# Recognizing a tryptophan site on SdhE

A tryptophan on a helix of SdhE, the FAD assembly factor of Gammaproteobacteria, offers a binder a broad aromatic surface ringed by charged and polar side chains. Here a 91-residue minibinder meets that surface with two helices.

Target sequence: MMTASDNRRARLLWQCRRGMRELDLMLLAYVDSRYHELDAAGVQRLEQLLEYPDQVLLEVLMGRQPPADPALAELARAIRAAAGSHDG

Starting binder sequence: HPPTPAELQRILQRALRGKVRRAEEFMRAQKRKIDATGLSAGQKRAAALDNLEMVMHVFRRFLRQYPEAVGDRFEAYVAAFRRRLEAILRN

In silico complex, binder last:
């Protein structure tokens, strides 16, 4: 039986599948590992980040173009960390 | 280096077809899950419509990001896609 949490997670995961390998791997890793920690504001910030065009989103998540919004910049760093990448 | 306009359109049309296929698969899968719940008919309709509106938002975002995909036919493509998704909800 589907719960409200299951539906929200499925919707979020579908939004995360951009069709670009690099984006998909980072976004899915973050949701798989951190979804249980997201409150409504956390989900909203992720949805806001996902509004970026694909090429901009890639540069943001790779750390090459930090967002002006500090909450989105912090989220981008958290997504990189969940992917297991070292910012070295 | 850069694709010609015709090459760009073919690339984008292929990507668009993939996005449509995945969206329809998502809508069907979610409808099956919603229909299997103990929710009221009104709650099932609301959940299905929420999914439809989210998918339509993502689809419009893609077309605005890549206007070469459909050119002047943006509204026609959006309307046709919505009708296809609505048909999924009726079954």
């Amino acid at each position: 039986m589907m719960t409200a949490s299951d539906n929200r997670r499925a919707r979020l995961l579908w939004q995360c599948r951009r069709g670009m390998r690099e984006l998909d791997l980072m976004l899915l890793a973050y949701v798989d590992s951190r979804y249980h920690e997201l409150d409504a504001a956390g989900v909203q910030r992720l949805e806001q980040l996902l509004e970026y065009p694909d090429q901009v989103l890639l540069e943001v998540l790779m750390g090459r173009q930090p967002p002006a919004d500090p909450a989105l910049a912090e989220l981008a760093r958290a997504i990189r960390a969940a992917a297991g990448s070292h910012d070295g | 280096h850069p694709p010609t306009p015709a090459e760009l359109q073919r690339i984008l049309q292929r990507a668009l077809r993939g996005k449509v296929r995945r969206a329809e698969e998502f809508m069907r899968a979610q409808k099956r899950k919603i229909d299997a719940t103990g929710l009221s008919a009104g709650q099932k309709r609301a959940a299905a419509l929420d999914n439809l509106e989210m998918v339509m938002h993502v689809f419009r975002r893609f077309l605005r990001q890549y206007p070469e995909a459909v050119g002047d036919r943006f509204e026609a493509y959006v309307a046709a896609f919505r009708r296809r998704l609505e048909a999924i909800l009726r079954n």

In the starting complex, binder residues A23 and F26 on helix 1 and M54, V55 and V58 on helix 2 surround the tryptophan, target W14. Helix 2 also reaches target R11 on one side and target E51, P53 and D54 on the other.

All structures and binding effects described here, however plausible, are computed predictions rather than measurements. Each trial makes an edit to the best design so far, called the reference, and is judged against it.

## 1. H57Y

Replacing binder H57 with tyrosine is predicted to be very harmful. The histidine, on helix 2, lies against target E51 and hydrogen-bonds to it, whereas the tyrosine variant cannot be placed reliably on the target. Tyrosine can also donate a hydrogen bond, but its longer reach may not suit the spacing.

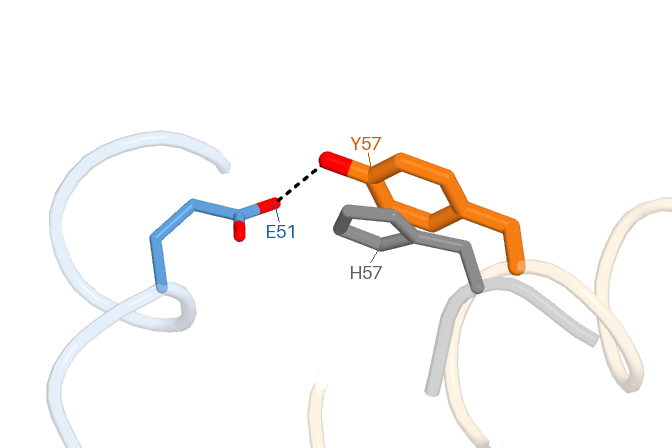
H57Y beside target E51, with the old side chain in gray, the new one in orange and the target in blue. Dashes in these pictures mark polar contacts in a single prediction; the text counts only contacts that most of the models share.

## 2. R61A

The helix 2 edit R61A scores far below the reference. Binder R61 rests on target E51, forms a salt bridge with it and hydrogen-bonds to the backbone of target L50. With alanine, no dependable complex emerges. Losing these interactions probably outweighs any relief from removing a positive charge near target R18.

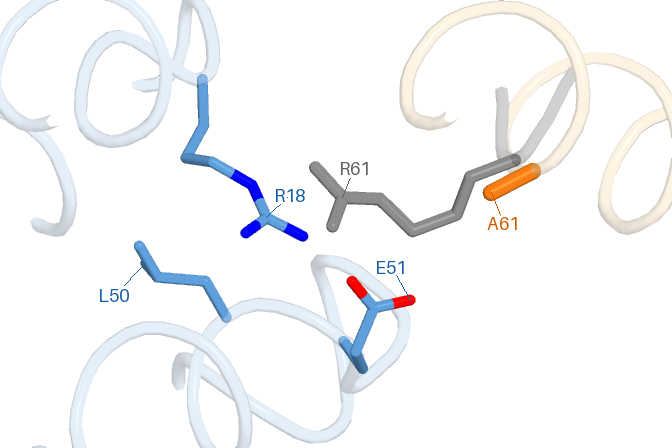
R61A laid onto the earlier design's pose, with target R18, L50 and E51.

## 3. F26M

On helix 1, F26M is predicted to do great harm. The binder's phenylalanine packs against target A10, R11 and W14, and with methionine the binding arrangement becomes uncertain. Both side chains are hydrophobic, which suggests that this patch needs the breadth and rigidity of a ring.

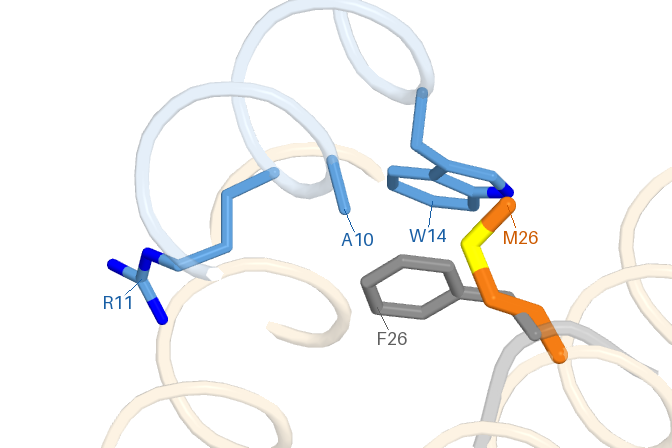
F26M laid onto the earlier design's pose, with target A10, R11 and W14.

## 4. N51D

N51D, on helix 2, is predicted to be helpful. The binder's asparagine hydrogen-bonds to target R11, and aspartate turns that contact into a salt bridge. The likely benefit is a complementary charge added with almost no change of shape. Although binder T37 loses its contact with target M2, the variant becomes the reference and D51 is carried forward.

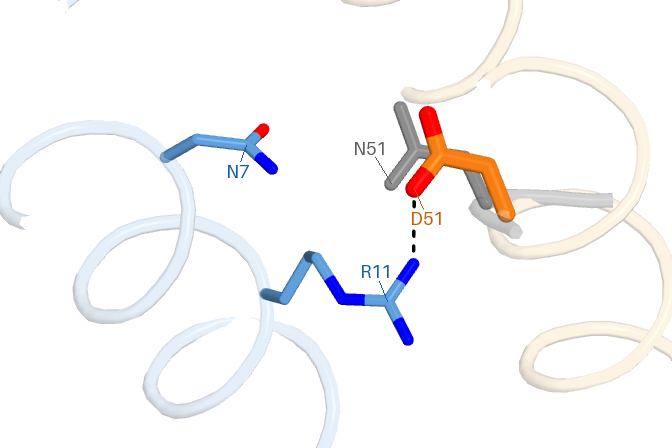
N51D with target N7 and R11.

## 5. H57Y

Tried again with D51 in place, H57Y scores far below the new reference. Histidine's packing and hydrogen bond with target E51 once more give way to a complex with no reliable geometry. The salt bridge gained at target R11 evidently does not compensate.

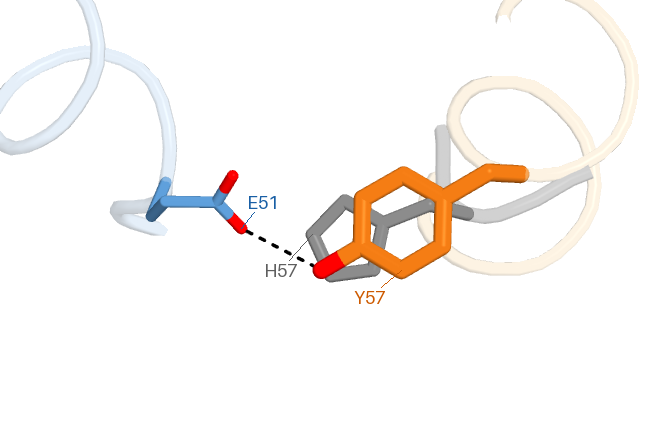
H57Y in the D51 design, beside target E51.

## 6. K19Q

Changing binder K19 to glutamine is predicted to be strongly harmful. This helix 1 lysine, which hydrogen-bonds to the backbone of target R18 in the starting design, only grazes target R17 and R18 in the reference. Yet the glutamine variant has no well-defined placement. Such light contacts do not explain the result, especially as removing a positive charge near arginines might seem favorable.

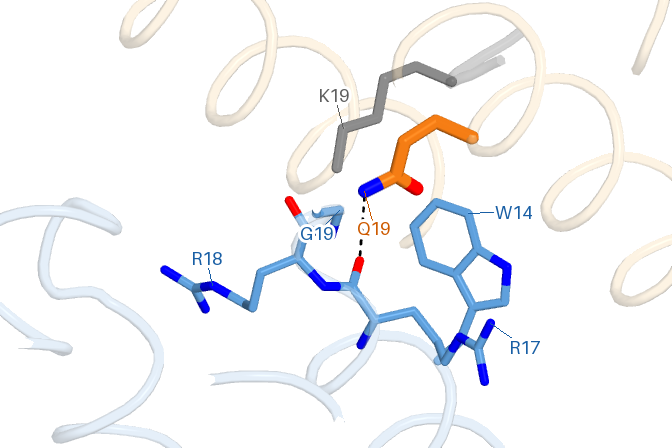
K19Q with target W14, R17, R18 and G19.

## 7. V58Q

With V58Q on helix 2, the design scores below the reference. The binder's valine packs against target W14, while glutamine only brushes W14 and its neighbor Q15. The longer, polar side chain appears to give up close packing without finding a steady hydrogen bond in return.

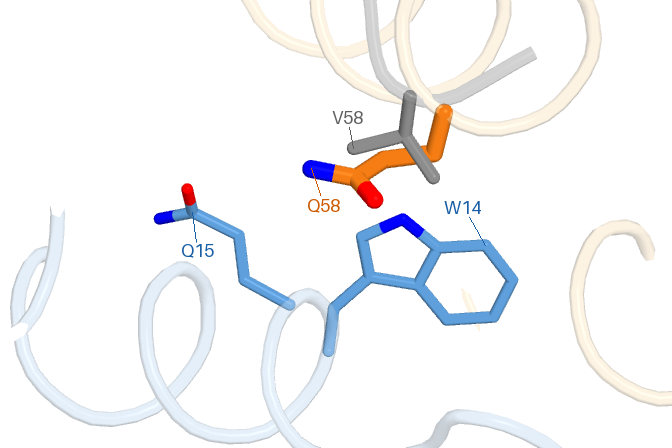
V58Q with target W14 and Q15.

## 8. V58Y

Tyrosine at the same position, V58Y, is predicted to be harmful. It extends valine's contact with target W14 to include Q15, and binder F26 gains packing against target A10. The added contacts do not account for the decline. Taken with V58Q, the result suggests that a long or bulky side chain fits poorly here.

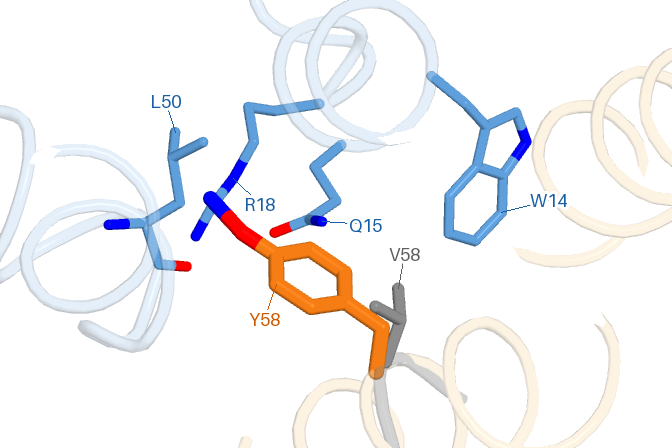
V58Y with target W14, Q15, R18 and L50.

## 9. M54F

M54F lifts the design above the reference. From helix 2, phenylalanine touches the same target residues as methionine: R11, W14 and Q15. Elsewhere, binder V58 gains contact with target Q15, and binder R22 settles against target R17 despite their like charges. A flat, rigid ring may fill the space beside the tryptophan better than a flexible chain, seating its neighbors more closely. F54 joins D51 in the reference.

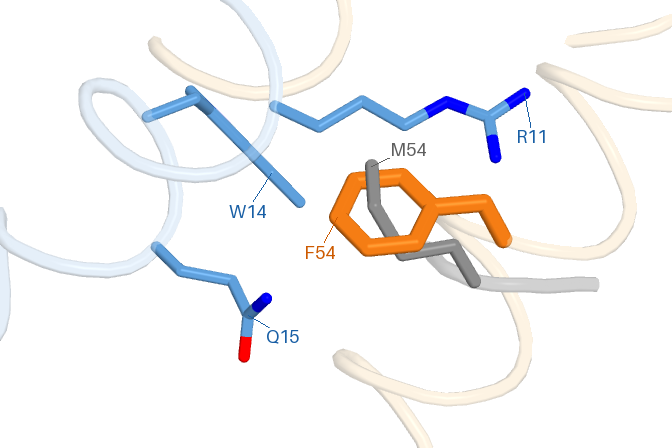
M54F with target R11, W14 and Q15.

## 10. A48L

A48L is predicted to be harmless, scoring about level with the reference. Neither alanine nor leucine at this helix 2 position keeps any lasting contact with the target. Binder I34 picks up a contact with target M2, with no evident benefit, and the edit is not kept.

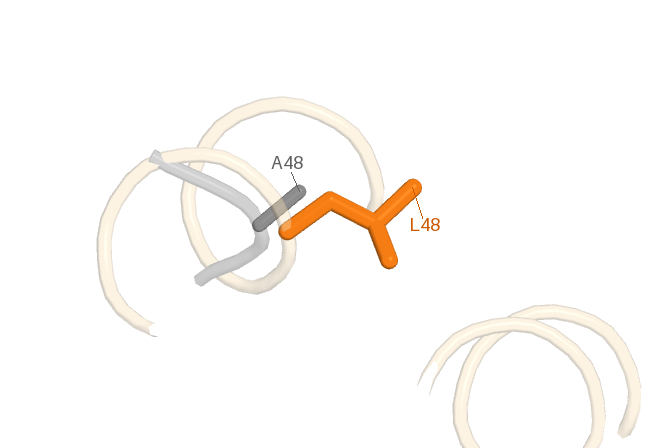
A48L, with no target residue close enough to be drawn.

## 11. D50E

Lengthening binder D50 to glutamate scores below the reference. On helix 2, the aspartate engages target R11 through both a backbone hydrogen bond and a salt bridge. Glutamate keeps only the salt bridge. Since the charge is unchanged, the extra methylene probably disturbs the geometry that lets both interactions form together.

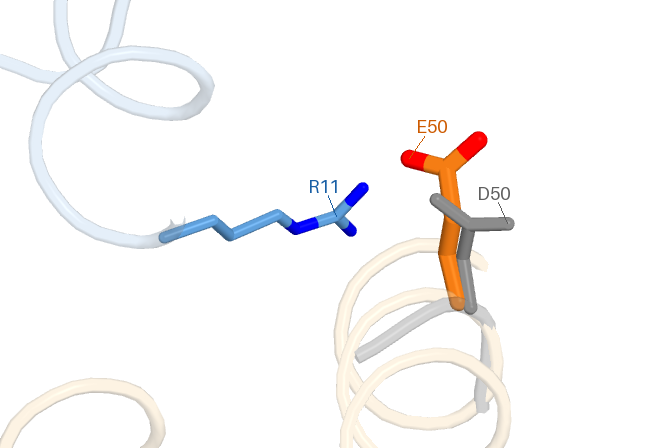
D50E beside target R11.

## 12. R61Q

The edit R61Q is predicted to be severely harmful. In the reference, binder R61 hydrogen-bonds to target Q15 and the backbone of L50, and both packs and pairs its charge with E51. Glutamine holds no steady contact at all.

The effects spread. Binder Q65 loses its hold on target D54, while binder K19 forms a salt bridge with D54 and approaches the like charge of target R18, and binder Y66 meets target P53. These new contacts do not make up the loss. Together with R61A, this points to a need for arginine's reach, its charge or both.

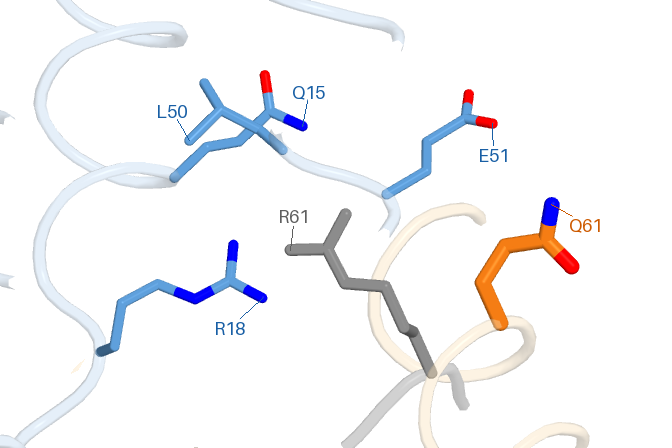
R61Q with target Q15, R18, L50 and E51.

## 13. D50W

Placing tryptophan at binder position 50, D50W, drops the design far below the reference. Aspartate's salt bridge and backbone hydrogen bond to target R11 give way to an uncertain binding arrangement. A large neutral ring cannot supply the charge, and it may crowd a position where even glutamate fits less well.

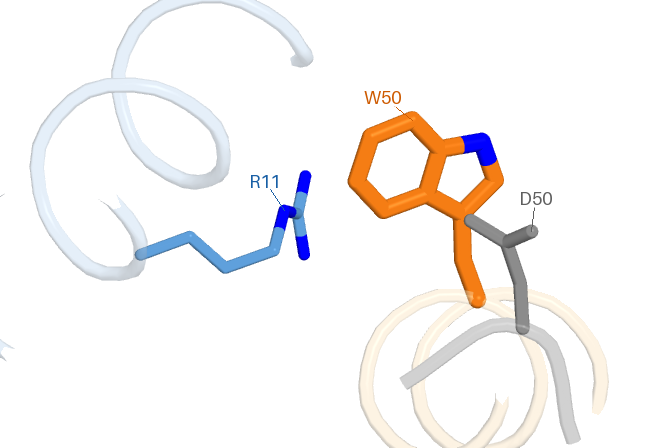
D50W beside target R11.

## 14. F54L

F54L is predicted to be harmful. Leucine still lies against target R11, W14 and Q15, but the surrounding interface thins. Binder R22 loses its packing with target R17, binder D50 its salt bridge with target R11, and binder V58 its contact with target Q15. This largely reverses the changes seen with M54F, supporting the idea that the ring helps seat other residues.

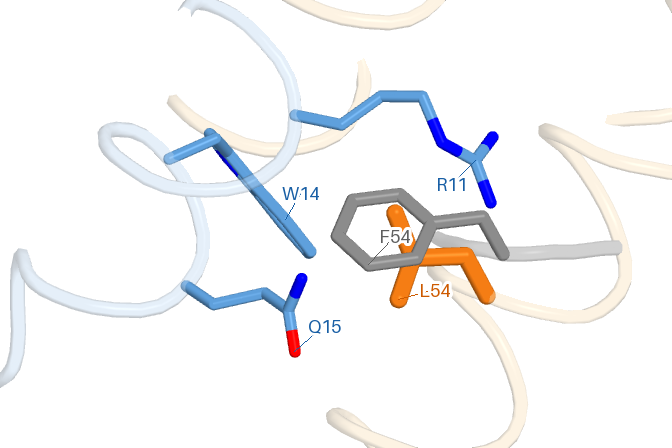
F54L with target R11, W14 and Q15.

## 15. F54P

The proline variant, F54P, scores far below the reference. In place of phenylalanine's packing against target R11, W14 and Q15, there is no trustworthy model of the complex. Proline offers much less surface and lacks the amide hydrogen needed for helical hydrogen bonding, so it may also distort helix 2.

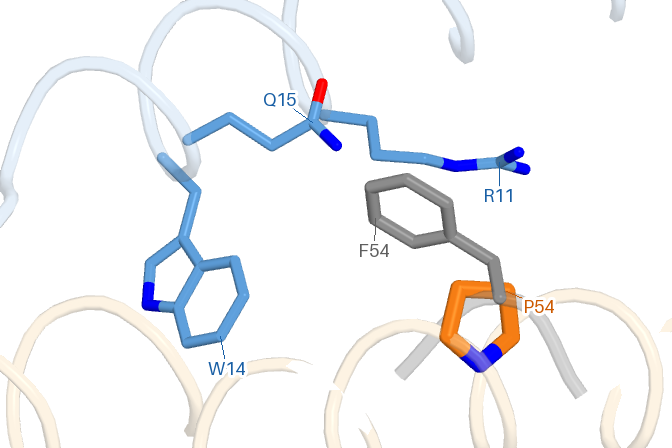
F54P with target R11, W14 and Q15.

## 16. F54Q

Great harm is predicted for F54Q. The ring that lies against target R11, W14 and Q15 is gone, and the binder finds no convincing placement. Glutamine suits a helix and is close in size to the original methionine, so its polarity is the likelier problem in this packed position.

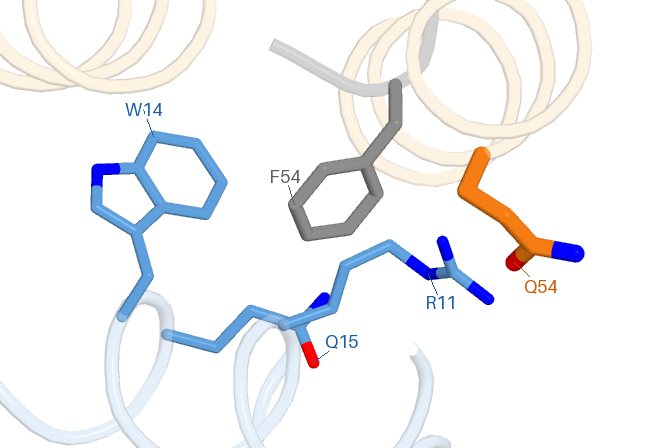
F54Q with target R11, W14 and Q15.

## 17. V58N

V58N scores above the reference and is carried forward. Valine touches target W14 and Q15, whereas asparagine packs against W14 alone. Binder K19 also comes to rest on W14. Binder R61 is no longer close to the like charge of target R18, but gives up its hydrogen bond to Q15 and its salt bridge with E51.

These mixed changes do not clearly explain the gain. Size offers a reading consistent with all the variants: valine and asparagine are compact, while glutamine and tyrosine reach farther. Those two, however, are tested with methionine at position 54, so the comparison is imperfect.

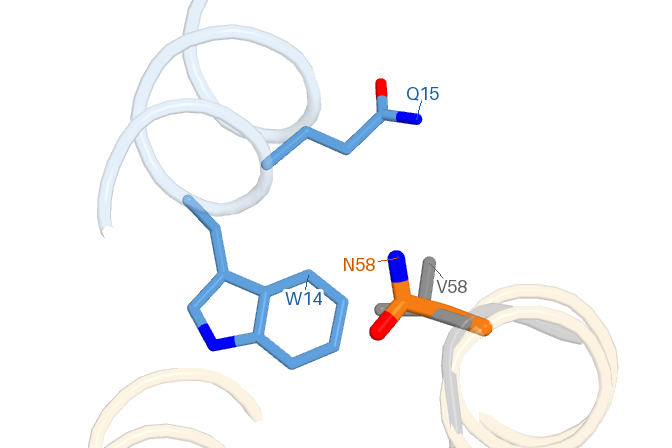
V58N with target W14 and Q15.

## 18. Q65V

Exchanging binder Q65 for valine is predicted to be highly harmful. From helix 2, glutamine lies against target P53 and D54 and hydrogen-bonds to the backbone of D54. The valine variant cannot be positioned with confidence, plausibly because its short, branched side chain can neither span the gap nor make that bond.

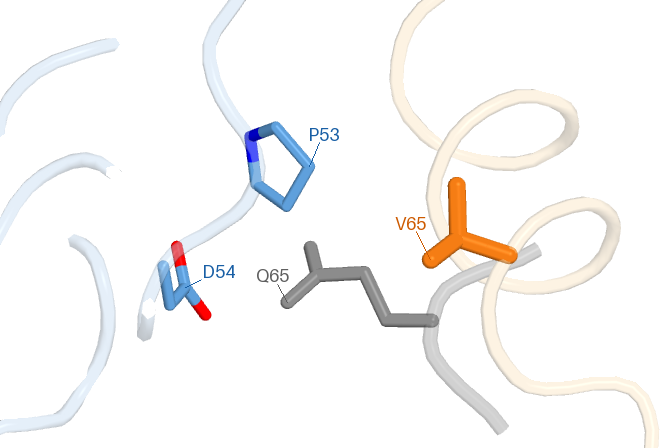
Q65V laid onto the earlier design's pose, with target P53 and D54.

## The resulting design

The best design is the reference established in trial 17, carrying N51D, M54F and V58N. It scores far above the starting design, and its interface is predicted with confidence.

Final binder sequence: HPPTPAELQRILQRALRGKVRRAEEFMRAQKRKIDATGLSAGQKRAAALDDLEFVMHNFRRFLRQYPEAVGDRFEAYVAAFRRRLEAILRN

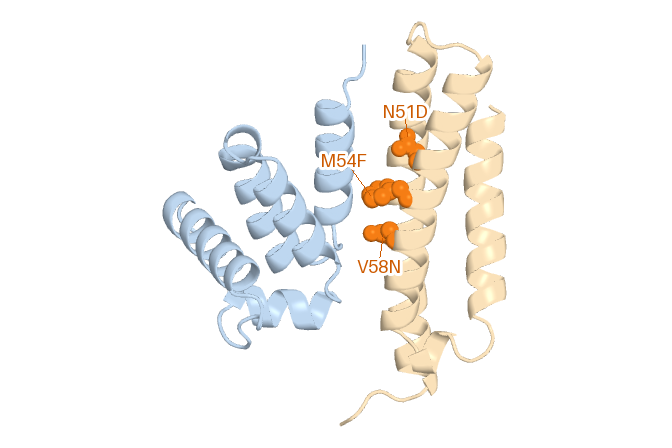
The whole final complex, with the target in pale blue, the binder in pale orange and the side chains changed by N51D, M54F and V58N as orange spheres.

## What SdhE wants from a binder

Around target W14, the predictions favor phenylalanine at binder positions 26 and 54. Methionine does less well at both, as does leucine at 54, where proline and glutamine are especially costly. Binder A23 and V55 add to this packing, though neither is varied. Position 58 appears to suit a compact side chain, preferably asparagine, rather than glutamine or tyrosine.

At target R11, the predictions favor short acidic side chains, with aspartate at binder positions 50 and 51. Extra length at 50 is unfavorable even when the charge is kept, and a bulky neutral ring is far more so.

Toward target E51, P53 and D54, they favor long polar side chains, arginine at binder position 61 and glutamine at 65, and disfavor shortening either. They also prefer histidine to tyrosine at 57 and lysine to glutamine at 19, although H57 is not among the final contacts and K19 changes partners between designs. Enlarging position 48, which makes no steady contact with the target, brings no predicted gain.